The target is a SnoaL-like domain-containing protein from leotiomyceta.

Target sequence: MGSAHPPKEDSIVAFEQVLPELKKTLVHLRHDYNKHEPEYFAAVENLSDHDLVGFSADNFESVRAATSAYGIHLFGKLRIPAMSDPSGPAYVHFRIFIGGGDEPPKLHCIHTEERDDPSGGKTYKAIFTKDDELEWFDT

Starting minibinder: SEEEAEFLSFASFPFDQALRAARAAGRRPTDEDMERAIDEYSGFFDPEEVEANARRYLRYFRRRLRELQ

All structures here are computed, so read every effect on binding as a prediction, not a measurement.

Trial 1. What does S9G+D16N+F45L do to the starting design?

Prediction: Computed binding goes up, and this becomes the working design. In the binder's first helix, Gly9 loses the backbone hydrogen bond that Ser9 made to target Thr67, while Asn16 gains one to the backbone of target Ala69. In the binder's loop, Leu45 keeps only Ala65 from the target's Ala65–Thr67 stretch that Phe45 covered. Binder Tyr41 also bonds to the backbone of target Gly101. The new bonds may outweigh the losses, but no single substitution can be credited.

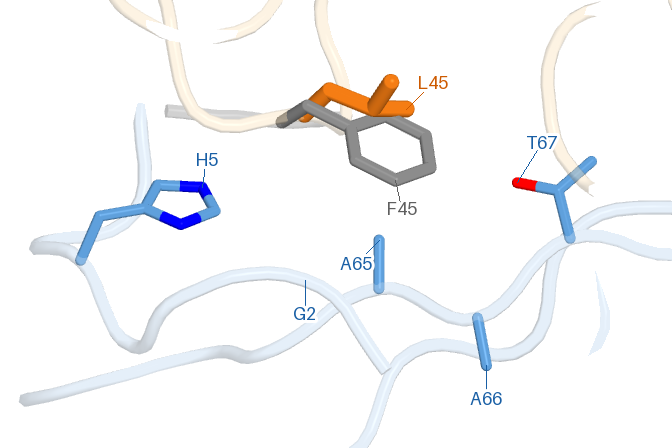
F45L near target Ala65, Ala66 and Thr67, with the old side chain gray, the new one orange and target residues blue. Dashes in these pictures mark polar contacts in a single prediction; the text counts only contacts that most of the models share.

Trial 2. How does F10H affect the working design?

Prediction: The modelled interaction gets much weaker. Phe10, in the binder's first helix, rests against target Thr67, and with histidine there the binder has no reliable placement. A smaller, more polar ring may be a poor substitute for that nonpolar surface.

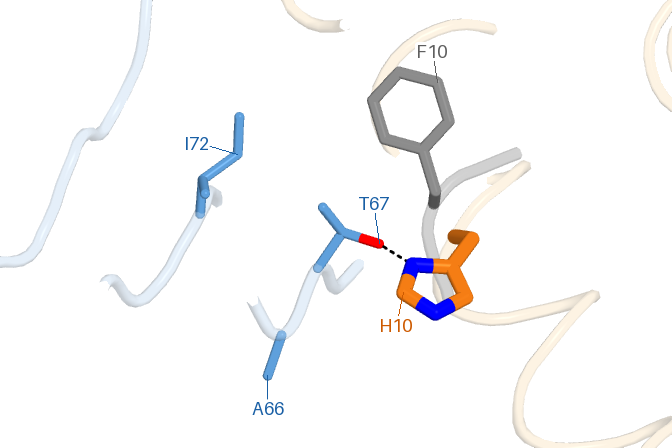
F10H beside target Ala66, Thr67 and Ile72.

Trial 3. What follows from F13Q?

Prediction: This is expected to be a far weaker binder. Phe13, also in the first helix, lies across the target's Ala69–Ile72 turn and Gly99. Glycines leave backbone exposed for a flat ring to cover, which a flexible, polar glutamine probably does poorly. No dependable complex emerges.

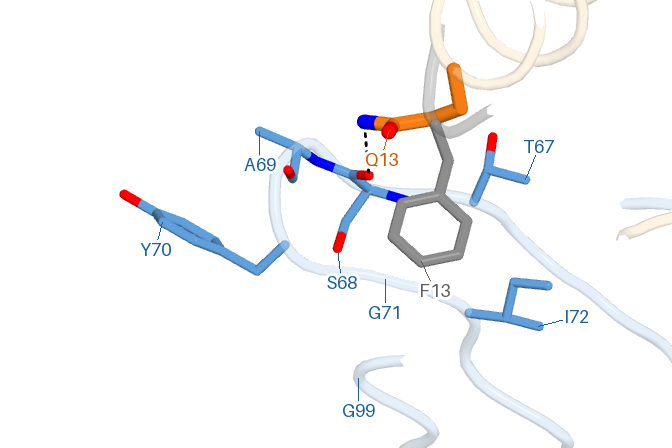
F13Q with target Thr67 through Ile72 and Gly99.

Trial 4. How does F10N+G43K+L45Y compare?

Prediction: Computed binding goes down. Asn10 only grazes target Thr67. Lys43, in the binder's second helix, leans on target Asp10, which glycine scarcely reached. Tyr45 extends the contact at target Ala65 to Gly2 and Ala66, and hydrogen-bonds to Thr67. However, binder Asn16 and Tyr41 lose their bonds to the target backbone. Those losses, or the missing Phe10 ring, may outweigh the new contacts.

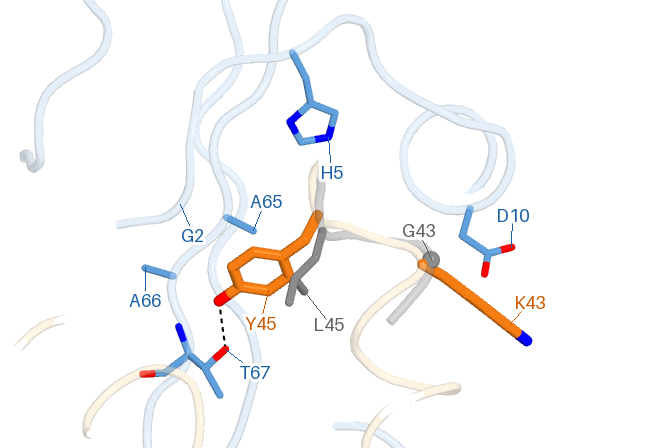
L45Y and G43K with target Gly2, His5, Asp10 and Ala65 through Thr67.

Trial 5. What happens with E49R?

Prediction: The modelled interaction stays about the same, and the substitution is not kept. Glu49, in the binder's third helix, hydrogen-bonds to target Ser3, whereas arginine finds no lasting partner. Binder Glu6 also lets go of target Met1. These contacts with the target's N-terminus appear to contribute little.

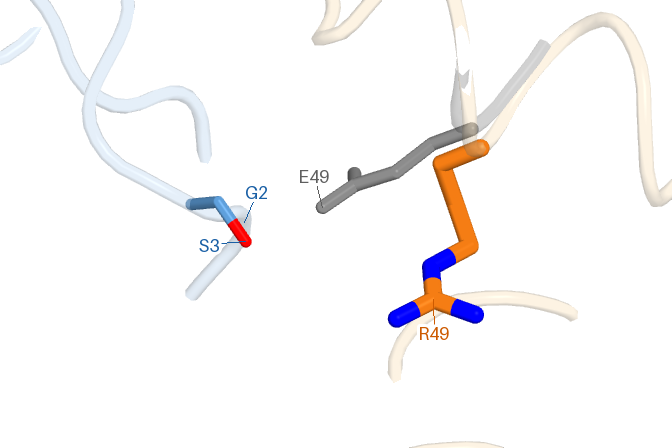
E49R near target Gly2 and Ser3.

Trial 6. What is the effect of E6N?

Prediction: This is expected to be a stronger binder, and it becomes the working design. In the first helix, Asn6 keeps glutamate's contact and backbone hydrogen bond with target Met1 but drops the bond to Gly2. Binder Glu49 loses its bonds to target Ser3. A shorter, neutral side chain may sit more comfortably here, though the contacts do not explain the gain.

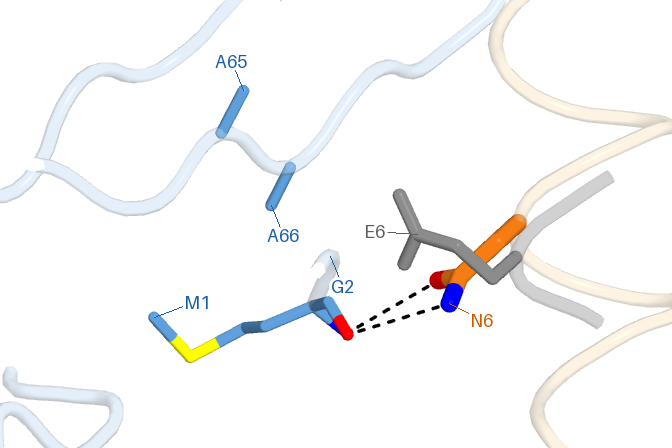
E6N with target Met1, Gly2, Ala65 and Ala66.

Trial 7. Where does N6R+F13L+L45Y leave the design?

Prediction: Computed binding falls sharply, and the binder's position becomes uncertain. Arginine replaces the small amide at target Met1, leucine replaces the ring over the target's Ala69–Ile72 turn, and tyrosine adds bulk by target Ala65. Given trial 3, losing Phe13 is a plausible cause, but the effects cannot be separated.

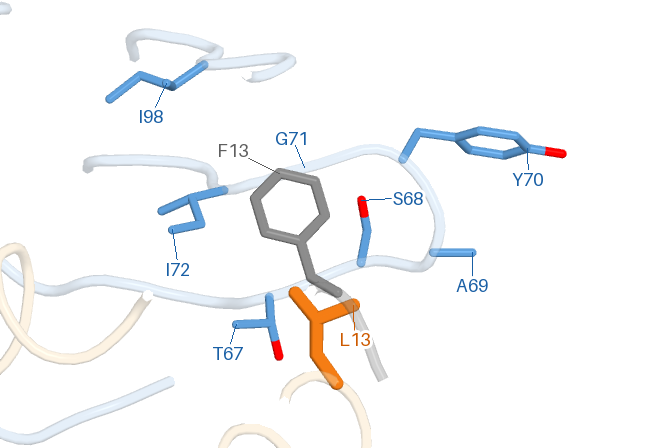
F13L with target Thr67 through Ile72 and Ile98.

Trial 8. What does F44L do?

Prediction: The modelled interaction gets weaker. At the end of the binder's second helix, Phe44 sits against target Asp10, Ser11, Ile72, Leu74 and Ile98. Leucine touches the same residues, so the difference is probably one of fit, with the larger ring filling this mostly hydrophobic site more fully.

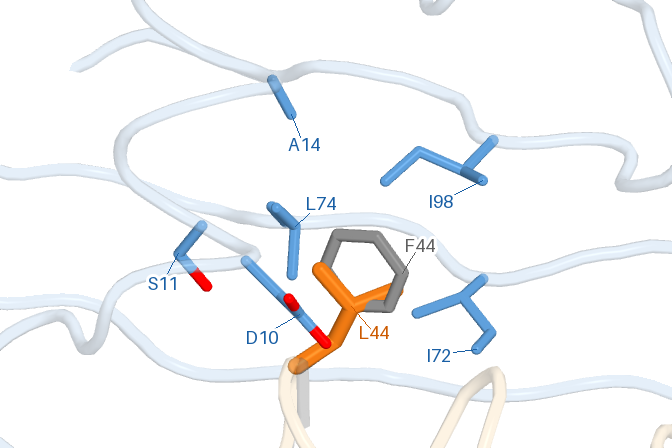
F44L among target Asp10, Ser11, Ala14, Ile72, Leu74 and Ile98.

Trial 9. How does F10H+F44R fare?

Prediction: A much weaker binder is expected, with no trustworthy arrangement on the target. Histidine again replaces the ring at target Thr67, and arginine brings a charge to the site lined by target Ile72, Leu74 and Ile98. Burying a charge is usually costly, but F10H was very damaging alone, so arginine's share is unknown.

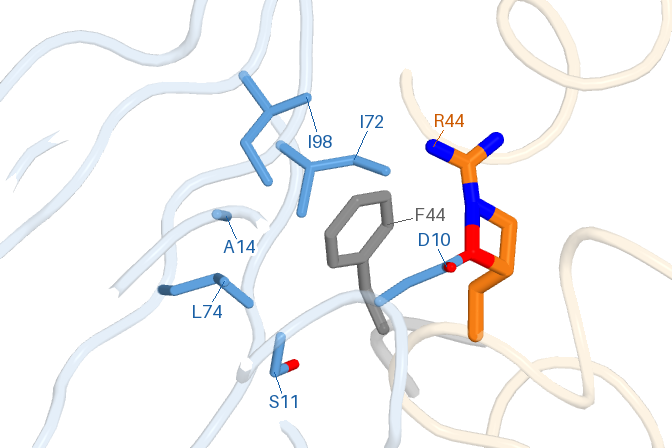
F44R with target Asp10, Ser11, Ile72, Leu74 and Ile98.

Trial 10. What comes of N6Y+F13Q+F44V?

Prediction: Computed binding drops steeply, and the complex cannot be modelled with confidence. Tyrosine adds bulk at target Met1, while glutamine and valine remove the rings on either side of target Ile72. F13Q alone had a similar effect, so this says little about the other substitutions.

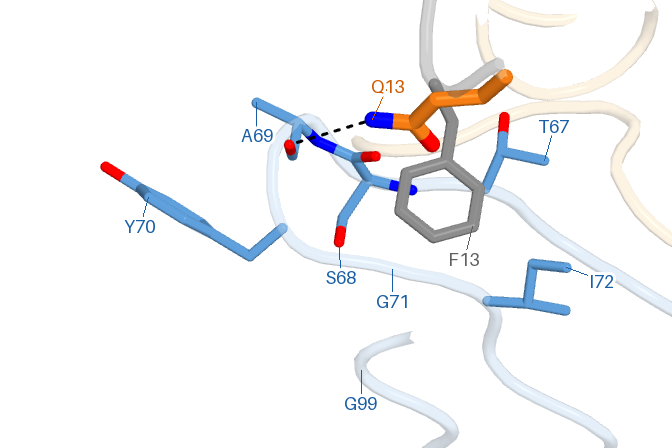
F13Q beside target Ala69, Tyr70, Gly71, Ile72 and Gly99.

Trial 11. How does the design respond to F13T?

Prediction: The modelled interaction becomes far weaker. Of the broad target patch under Phe13, the short threonine reaches only Gly71. Binder Ser12 and Asn16 lose target Ala69, and binder Tyr41 loses target Gly100. Binder Phe10 gains contact with target Ala65 and Ala66, evidently too little to compensate. The Phe13 ring seems to hold its neighbors in place as well as making contacts of its own.

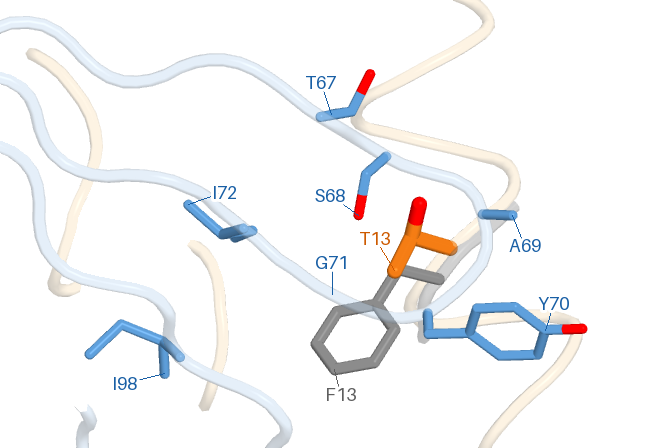
F13T with target Thr67 through Ile72 and Ile98.

Trial 12. What results from F10L+G43S?

Prediction: This is expected to be a much weaker binder. Leu10 touches target Gly2 in place of Thr67, and Ser43 hydrogen-bonds to target Asp10. The binder shifts on the surface, gaining backbone bonds to target Thr67 and His5, but its Phe13 loses target Tyr70 and Gly99. Either substitution could drive the move, which appears to cost more than the added bonds return.

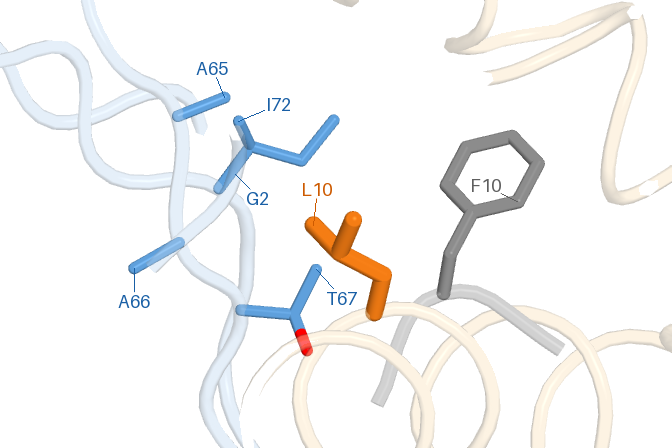
F10L with target Gly2, Ala65 through Thr67 and Ile72.

Trial 13. What changes with E40R?

Prediction: Computed binding goes up, making this the working design. Glu40, in the binder's second helix, only brushes target Asp10. Arginine reaches target Gly101, rests against it and hydrogen-bonds to its backbone, and it forms a salt bridge with target Asp102. A long, positive side chain likely suits this acidic edge better than a negative one.

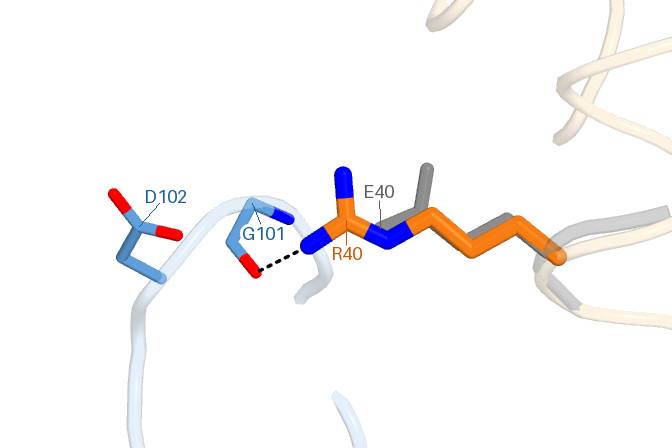
E40R beside target Gly101 and Asp102.

Trial 14. What difference does L45N make?

Prediction: The modelled interaction gets much weaker. Leu45 contacts target Ala65 and bonds through its backbone to target His5, whereas asparagine makes only glancing contact. Binder Phe10 also loses target Thr67, and the return of binder Glu49's bonds to target Ser3 does not make up for it. A nonpolar side chain at 45 may help seat the loop and nearby Phe10.

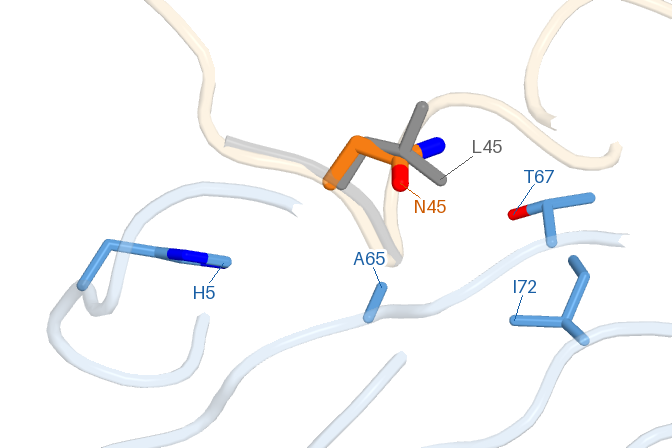
L45N with target His5, Ala65, Thr67 and Ile72.

Trial 15. How does F10I turn out?

Prediction: A far weaker binder is expected. The ring's contact with target Thr67 gives way to backbone hydrogen bonds from binder Gly9 and Ile10. Meanwhile, binder Arg40 no longer rests on target Gly101, nor binder Leu45 on target Ala65. Since isoleucine is hydrophobic too, phenylalanine's size and shape seem to matter here.

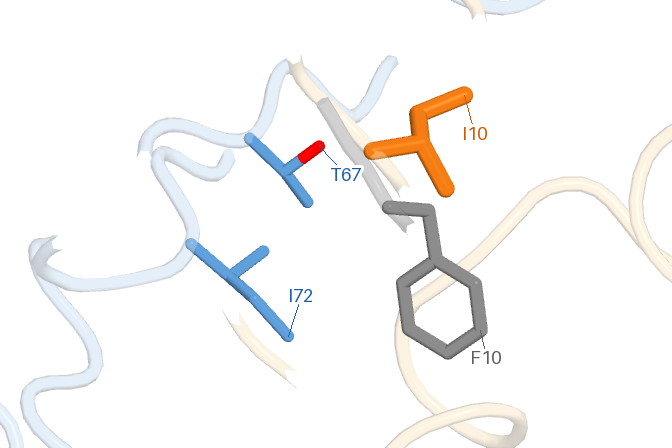
F10I near target Thr67 and Ile72.

Trial 16. What does P14V+D46S bring?

Prediction: The modelled interaction gets stronger, and both substitutions are kept. In the binder's loop, Ser46 retains aspartate's contact with target His5 and adds a hydrogen bond to target Ser3. Binder Leu45 leaves target Ala65 and bonds through its backbone to target Lys8. Position 14 has no steady target contact before or after, though replacing proline could stabilize the first helix. Either substitution may be responsible.

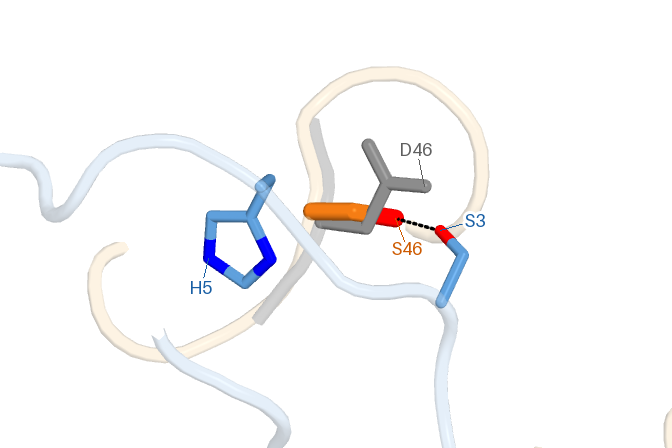
D46S with target Ser3 and His5.

The best design overall carries E6N+S9G+P14V+D16N+E40R+F45L+D46S. It is expected to be a far stronger binder than the start, and its interface is modelled with confidence.

Final sequence: SEEEANFLGFASFVFNQALRAARAAGRRPTDEDMERAIDRYSGFLSPEEVEANARRYLRYFRRRLRELQ

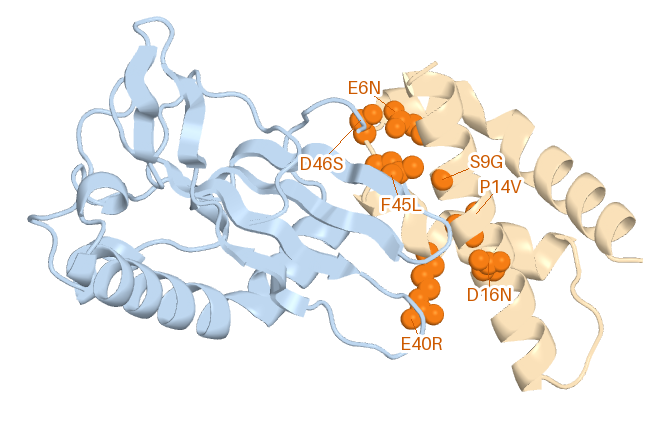
The final complex, with the target pale blue, the binder pale orange and side chains that differ from the start as orange spheres.

For this target, the predictions favor an aromatic core on the binder: Phe10 against target Thr67, Phe13 across the target's Ala69–Ile72 turn and Gly99, and Phe44 in the site formed by target Ile72, Leu74 and Ile98. Binder Tyr41 joins them at target Ile72, Gly100 and Gly101, although it is never varied. At binder position 45, nonpolar leucine is preferred to asparagine.

Around that core, the predictions favor arginine at binder position 40, facing the target's Gly101–Asp102 loop, and asparagine over glutamate at 6, beside target Met1. Asn16 and Ser46 supply hydrogen bonds to target Ala69 and Ser3, though neither is tested alone, and position 49 tolerates a reversal of charge. Avoid trading the core rings for polar or smaller aliphatic side chains, even when new hydrogen bonds appear in exchange.